The target is a START domain-containing protein of the coenzyme Q-binding COQ10 family, from Actinomycetota.

Target sequence: MPDSAVESEIIAATPEHCFAVAADVEHYPEWAHDVKEVTIRERDAQSRPVLVDYRVAALGRSTSYSLKYDYSKAPQSISWHLAEGDIERAIDGEYRFESSGDATKVTYLLSIELVVPIPGFIKRRAEGRILHTLKELKVRCES

The starting design is a 74-residue minibinder with three helices: SPRLLVYEILILVVALVYGGFFPPFGGGGFDEEFERSLRRLLDRAHRMSYEEFLRRLERILDDIERRMAERARQ

Folding the sequences together gives this model.
Amino acid sequence: MPDSAVESEIIAATPEHCFAVAADVEHYPEWAHDVKEVTIRERDAQSRPVLVDYRVAALGRSTSYSLKYDYSKAPQSISWHLAEGDIERAIDGEYRFESSGDATKVTYLLSIELVVPIPGFIKRRAEGRILHTLKELKVRCES
Amino acid sequence: SPRLLVYEILILVVALVYGGFFPPFGGGGFDEEFERSLRRLLDRAHRMSYEEFLRRLERILDDIERRMAERARQ
């Protein structure tokens, strides 16, 4: 069952800086405990990751998936979709970066479908975590 | 068993939502009590209905959210 979450935040940084922070996927394992491996399979001509394998793990169990990144609308947007996953049927995500005076409005869209239905109380909490992620992105961009 | 597989997937998803995919507040080793609670729930899952499993899982999520809110104020 696909569900979409959409959240926005105003970040006091340029769109280009917000883009760079959001796109820095190769450093995720340094601070994301459950992200155990990130392997960049393909890069574009500007060395940006295009096909990325992730292995995430918790509680002695793991899941692996591959995301394909689309930079055709960079730097205004970066999007990704699932190429392959063991429990993920679909992942579609996007950051949008819109100039707002001296700041940037960052919008995060995420849709995930798993091989099992996701109960509503989990969906609601996951949506709340996306807003938290945007607030963390704000801190990183503004520091 | 198919039911236990569903429980395992839901627990893994919850752990990823709170633990690793959305850093940096969770930093490595985020909230060992949360992980222990999920592990205990999984260990007992074969003895409970789906409704009971979800009720207990929701309580675990309420607890971690409360503790995260307390941590954010410090």
């Amino acid at each position: 069952m696909p569900d979409s979450a959409v959240e926005s935040e105003i970040i006091a940084a340029t769109p280009e800086h917000c883009f760079a922070v959001a796109a820095d996927v190769e450093h995720y394992p340094e601070w994301a405990h459950d992200v155990k491996e990130v392997t960049i399979r393909e890069r574009d001509a500007q060395s940006r990751p295009v096909l990325v394998d992730y292995r995430v793990a918790a509680l002695g169990r793991s899941t692996s998936y591959s995301l394909k990144y689309d930079y055709s609308k960079a730097p205004q947007s970066i999007s990704w979709h699932l190429a392959e996953g063991d429990i993920e049927r679909a992942i579609d995500g996007e950051y949008r970066f819109e100039s707002s005076g001296d700041a940037t409005k960052v919008t995060y869209l995420l849709s995930i479908e798993l091989v099992v239905p996701i109960p509503g109380f989990i969906k609601r909490r996951a949506e709340g975590r996306i807003l938290h992620t945007l607030k963390e992105l704000k801190v990183r961009c503004e520091s | 068993s198919p039911r236990l597989l569903v429980y395992e997937i839901l627990i893994l998803v919850v752990a990823l939502v709170y633990g690793g995919f959305f850093p940096p507040f969770g930093g490595g080793g985020f909230d060992e009590e949360f992980e222990r609670s999920l592990r205990r729930l999984l260990d007992r899952a074969h003895r409970m209905s789906y409704e009971e499993f979800l009720r207990r899982l929701e309580r675990i999520l309420d607890d971690i959210e409360r503790r995260m809110a307390e941590r954010a104020r410090q």

The site spans strands, loops and a helix of the target. It combines nonpolar side chains, including Val56, Leu59, Leu114, Phe121 and Ile122, with charged ones such as Asp34, Arg61 and Arg125. All structures and binding outcomes here are computational predictions, not assay results. Each round tests a mutation on the template, the best design so far.

## Round 1: Leu57→Phe

Binder Leu57, in the third helix, rests against target Phe121. The Leu57→Phe variant is predicted to be a far weaker binder than the template, and it yields no reliable bound structure. A rigid ring may be too bulky for this space, though there are no contacts to confirm that. Leucine stays.

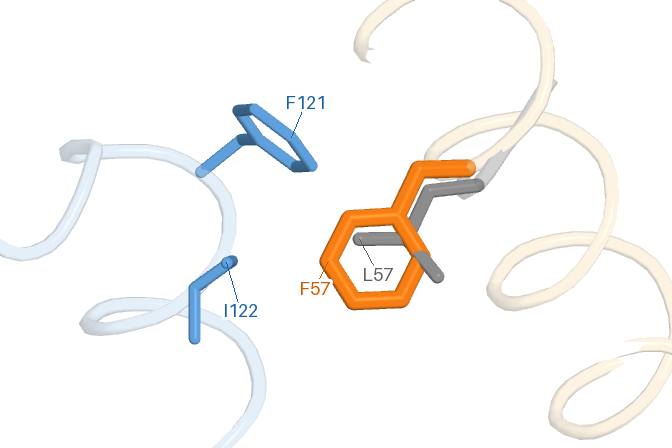
Leu57→Phe near target Phe121 and Ile122, with the old side chain gray, the new one orange and target residues blue. Throughout, dashed lines are the polar contacts of just the one model drawn; the text follows the consensus of the predictions, so the two can differ.

## Round 2: Leu61→Phe

One turn along, binder Leu61 touches target Phe121 and Arg125. Carrying Leu61→Phe, the modelled complex appears much less stable than the template. The binder cannot be placed with confidence, so crowding against the target helix is only a guess. The mutation is dropped.

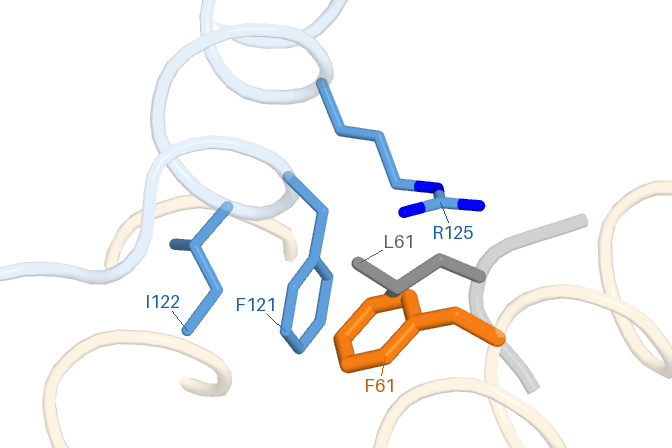
Leu61→Phe with target Phe121, Ile122 and Arg125.

## Round 3: Glu65→Asp

Binder Glu65, also in the third helix, lies against target Arg125 and forms a salt bridge with it. The computed verdict on Glu65→Asp is improved binding. Aspartate keeps the salt bridge and gives up the packing contact. Its shorter chain may hold the charge in place with less flexibility to lose. Asp65 enters the template.

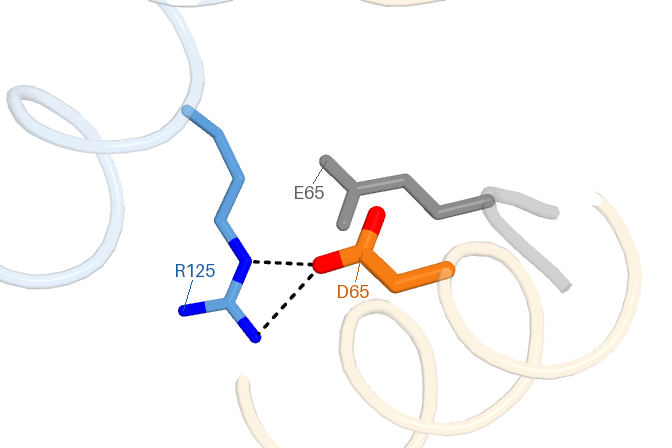
Glu65→Asp beside target Arg125.

## Round 4: Leu16→Asn

Binder Leu16, in the first helix, contacts target Asp34, Val56 and Ala57. Here is what Leu16→Asn does in the prediction: it lowers affinity.

Asparagine retains only Val56, and the binder shifts. Its Pro23 and Pro24 reach target Tyr28, while its Ala15 leaves target Leu59. A polar amide probably suits this largely nonpolar patch less well than leucine, which is kept.

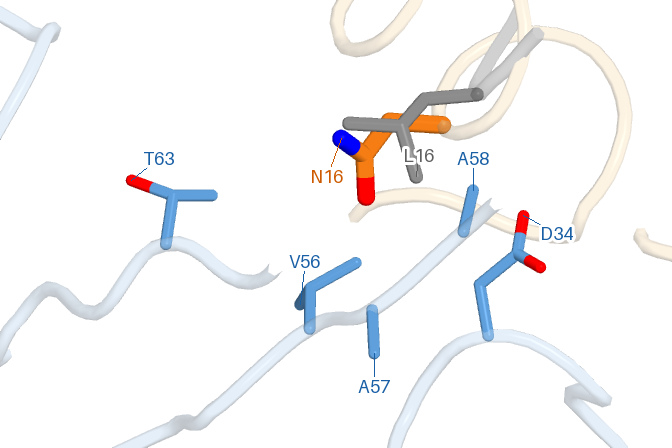
Leu16→Asn among target Asp34, Val56, Ala57, Ala58 and Thr63.

## Round 5: Phe22→His

Binder Phe22 sits in the loop after the first helix, with no persistent target contact. The predicted binding call for Phe22→His is no change. Histidine finds no lasting partner either, which likely explains why a more polar ring matters little. The template stands.

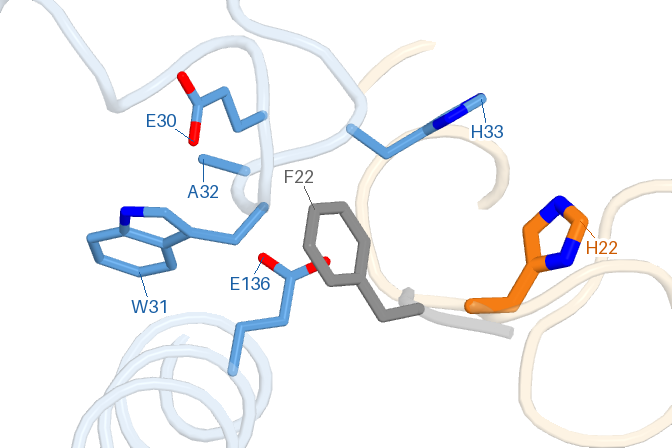
Phe22→His with target Glu30, Trp31, Ala32, His33 and Glu136.

## Round 6: Arg39→Met

Binder Arg39, in the second helix, only grazes target Leu59. The Arg39→Met variant is expected to bind about as well as the template. Methionine settles against Leu59, a reasonable nonpolar pairing, but apparently too minor to matter. Arginine remains.

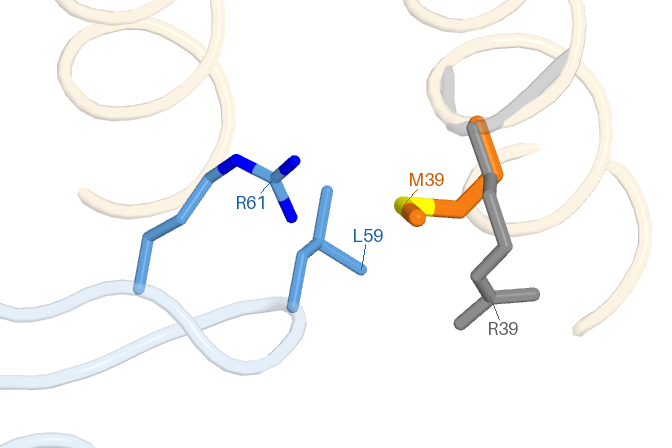
Arg39→Met near target Leu59 and Arg61.

## Round 7: Phe22→Ala

This mutation removes the ring of binder Phe22, which has no regular partner on the target. Carrying Phe22→Ala, the modelled complex appears as stable as the template. Alanine also makes no steady contact. Together with the histidine result, this suggests the side chain contributes little in this template. Phe22 is retained.

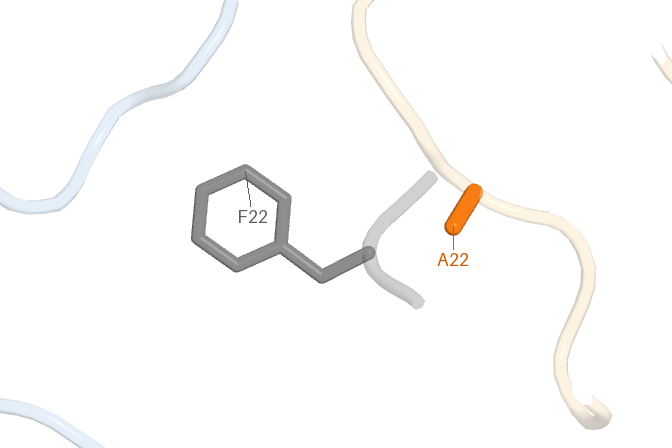
Phe22→Ala with the old binder overlaid on the new pose and no target residue close enough to draw.

## Round 8: Glu8→Asp

Binder Glu8, in the first helix, forms a salt bridge with target Arg61. The computed verdict on Glu8→Asp is unchanged binding. Aspartate preserves the bridge, so either chain length seems able to reach the flexible arginine. The template keeps Glu8.

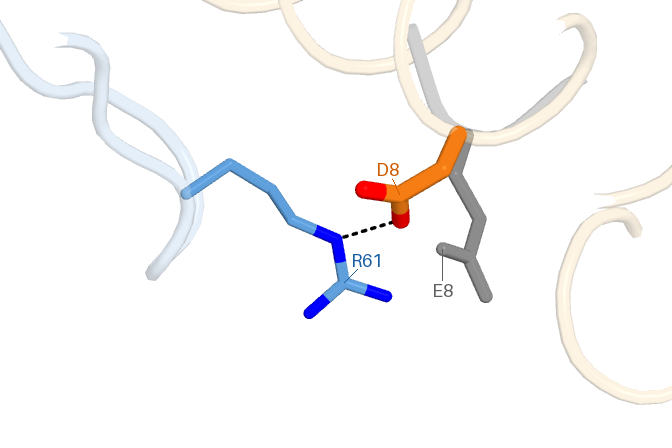
Glu8→Asp beside target Arg61.

## Round 9: Gly20→Pro

Binder Gly20, at the start of the loop, makes a backbone hydrogen bond to target Asp34. In the model, Gly20→Pro lowers affinity.

Proline merely brushes Asp34, and the binder moves. Its Val17 gains a backbone hydrogen bond to target Arg129, while its Ala15 loses target Leu59. Proline has no amide hydrogen and restricts the backbone, and either feature could account for the loss. Glycine stays.

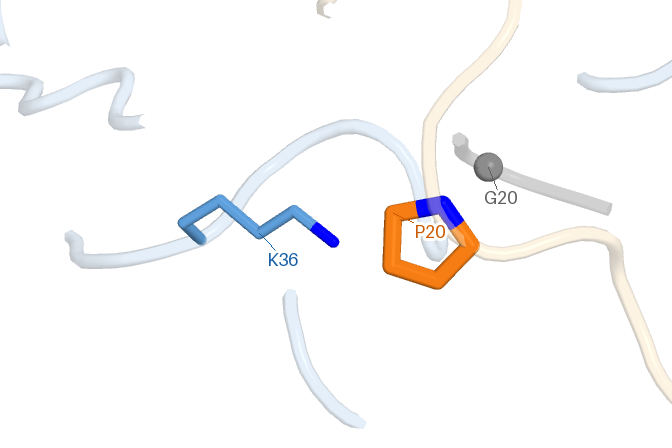
Gly20→Pro near target Lys36, with the old binder overlaid on the new pose.

## Round 10: Val13→Trp

Binder Val13, in the first helix, makes light contact with target Leu114 and Ile122. The predicted binding call for Val13→Trp is no change.

Tryptophan reaches target Ile112, Leu114, Ile118, Ile122 and Ala126. Elsewhere, binder Leu10, Leu12 and Tyr18 pick up target Val116, Ala58 and Arg129, respectively, and Leu12 loses target Arg61. There is evidently room for the ring, but the contacts do not explain why filling it brings no benefit. Valine is kept.

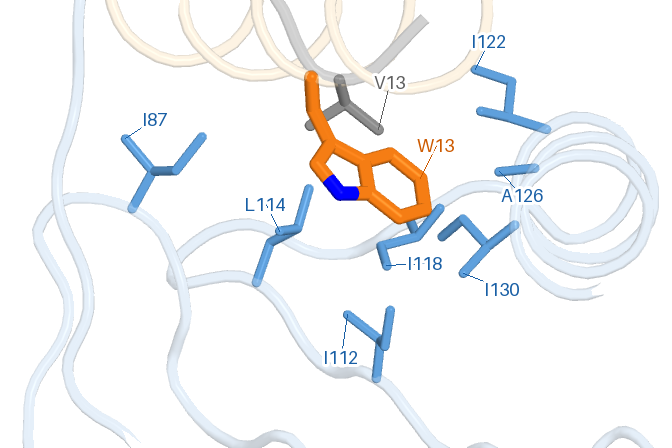
Val13→Trp among target Ile87, Ile112, Leu114, Ile118, Ile122, Ala126 and Ile130.

## Round 11: Phe21→Gly

Binder Phe21, in the loop, leans on target His132. The Phe21→Gly variant is predicted to be a stronger binder than the template.

The binder repositions, and the Gly21 backbone forms a hydrogen bond to target Tyr65. Binder Gly19 gains backbone-to-backbone hydrogen bonds with target His33 and Asp34. Binder Tyr18 meets target Arg129, while binder Leu12 leaves target Arg61. Glycine's small size and freedom probably let the loop approach closely enough for this polar pairing. Gly21 joins Asp65 in the template.

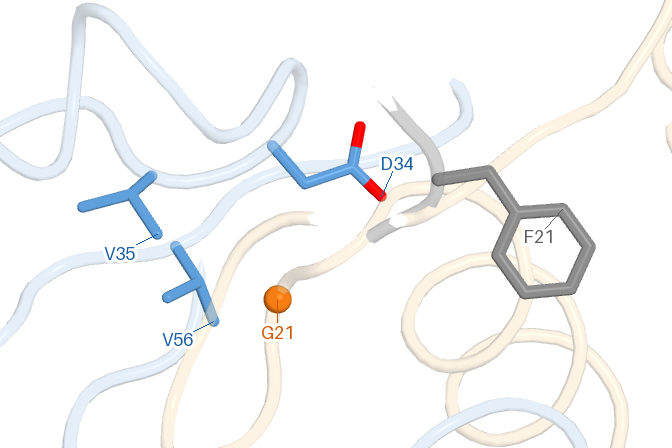
Phe21→Gly with target Asp34, Val35 and Val56, the old binder overlaid on the new pose.

## Round 12: Phe25→Met

Binder Phe25, further along the loop, nestles among target Tyr28, Val35, Tyr54 and Tyr65. Carrying Phe25→Met, the modelled complex appears about as stable as the template.

Methionine instead contacts target Tyr95, Tyr108 and Thr133. Binder Pro23 trades target Tyr65 and Ile91 for Tyr108 and Leu110, and binder Pro24 trades target Tyr108 for Tyr54. This tyrosine-rich region seems to accept either nonpolar arrangement. Phe25 remains.

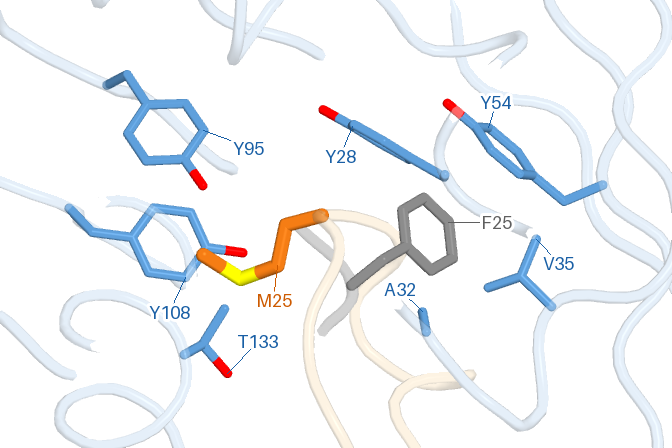
Phe25→Met among target Tyr28, Ala32, Val35, Tyr54, Tyr95, Tyr108 and Thr133.

## Round 13: Leu42→Glu

Binder Leu42, in the second helix, has only marginal contact with target Arg61. The computed verdict on Leu42→Glu is improved binding. Glutamate forms a salt bridge with Arg61, likely helping by giving that positive charge a partner that leucine cannot supply. Glu42 is carried forward.

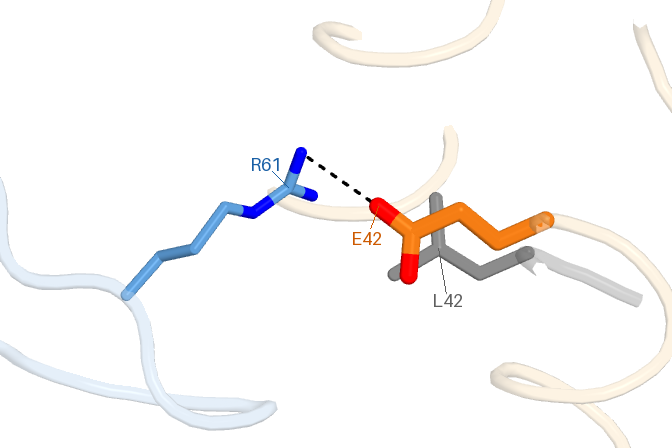
Leu42→Glu beside target Arg61.

## Round 14: Phe30→Ala

Binder Phe30, late in the loop, lies against target His33. Phe30→Ala keeps predicted affinity essentially unchanged. Alanine has no lasting target contact, but binder Gly28 gains a backbone hydrogen bond to target Arg129. Either the ring contributes little or the new bond compensates. The mutation is not adopted.

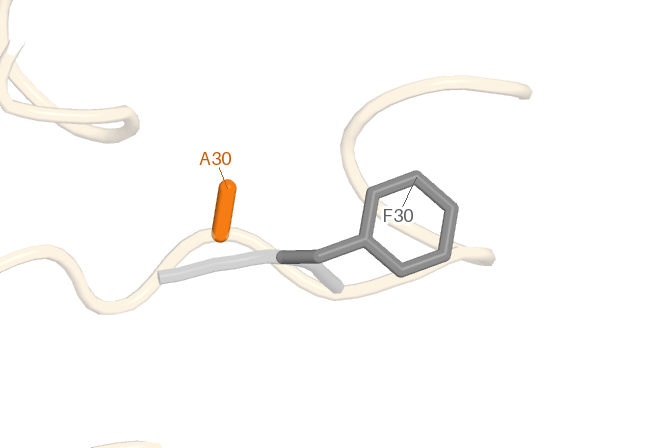
Phe30→Ala with the old binder overlaid on the new pose and no target residue near enough to show.

## Round 15: Leu16→Phe

In the current template, binder Leu16 contacts target Asp34, Val56 and Ala58. The predicted binding call for Leu16→Phe is a large loss.

The ring touches target Val56, Ala57, Ala58 and Thr63, but not Asp34. Binder Gly19 loses its backbone hydrogen bonds with target His33 and Asp34, and binder Phe25 loses target Tyr28. The extra bulk may push the neighbouring loop out of position. Taken with the asparagine result, this suggests both size and nonpolar character matter here. Leucine stays.

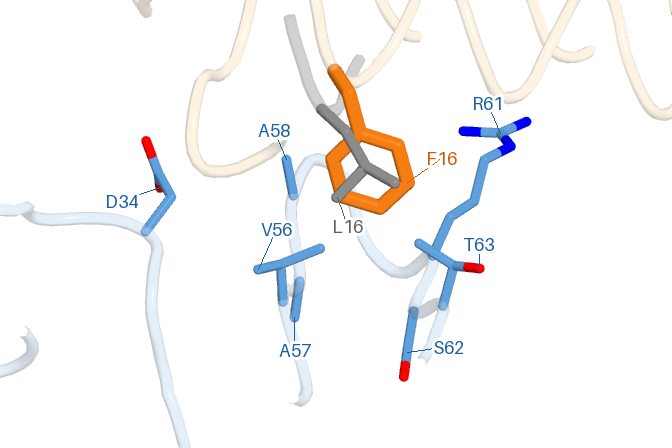
Leu16→Phe among target Asp34, Val56, Ala57, Ala58, Arg61, Ser62 and Thr63.

## Round 16: Asp65→Leu

Binder Asp65 holds a salt bridge with target Arg125. The Asp65→Leu variant is expected to be a much weaker binder than the template, and no trustworthy bound arrangement emerges. Leucine cannot form the bridge that both glutamate and aspartate make, so the missing charge is a plausible cause. Asp65 is kept.

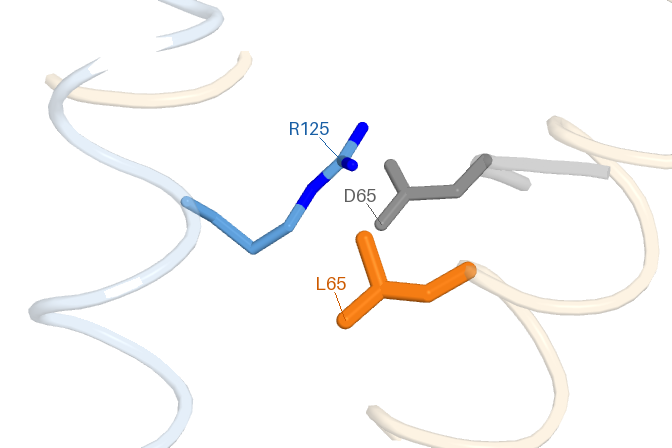
Asp65→Leu near target Arg125.

## What the predictions favor

The best design carries Phe21→Gly/Leu42→Glu/Glu65→Asp. It has a confidently modelled interface and is predicted to bind far better than the starting design.

Final sequence: SPRLLVYEILILVVALVYGGGFPPFGGGGFDEEFERSLRRLEDRAHRMSYEEFLRRLERILDDIDRRMAERARQ

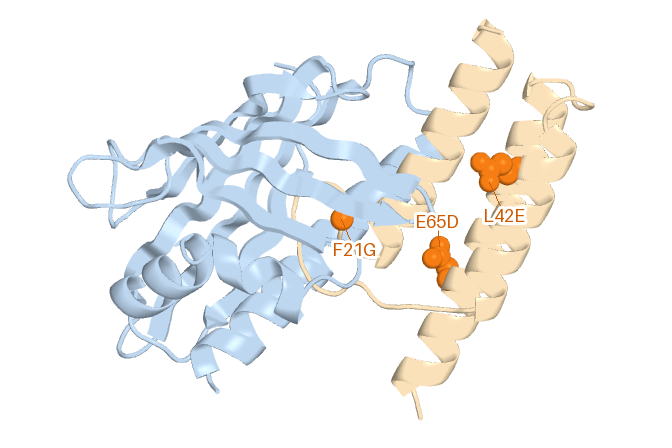
The whole final complex, with the target pale blue, the binder pale orange and side chains that differ from the start as orange spheres.

The predictions favor acidic partners for the target's arginines: binder Glu42 for Arg61, and Asp65 for Arg125, alongside the untested Asp62. Aspartate is preferred to glutamate at binder position 65, while either serves at position 8.

They favor leucine at binder position 16, against target Val56, and at positions 57 and 61, against target Phe121. In the loop, they favor glycine at binder positions 20 and 21, with backbone hydrogen bonds from Gly19 to target His33 and Asp34 and from Gly21 to target Tyr65. Binder position 25 accepts phenylalanine or methionine among the target's tyrosines.

Binder positions 13, 22, 30 and 39 tolerate the replacements tried without predicted gain. Phe22, however, contacts target Glu88, Ile112 and Leu114 in the final design, so its earlier tolerance may no longer hold.

The changes to avoid, by these predictions, are phenylalanine at binder positions 16, 57 or 61, asparagine at 16, proline at 20, and leucine in place of the acid at 65.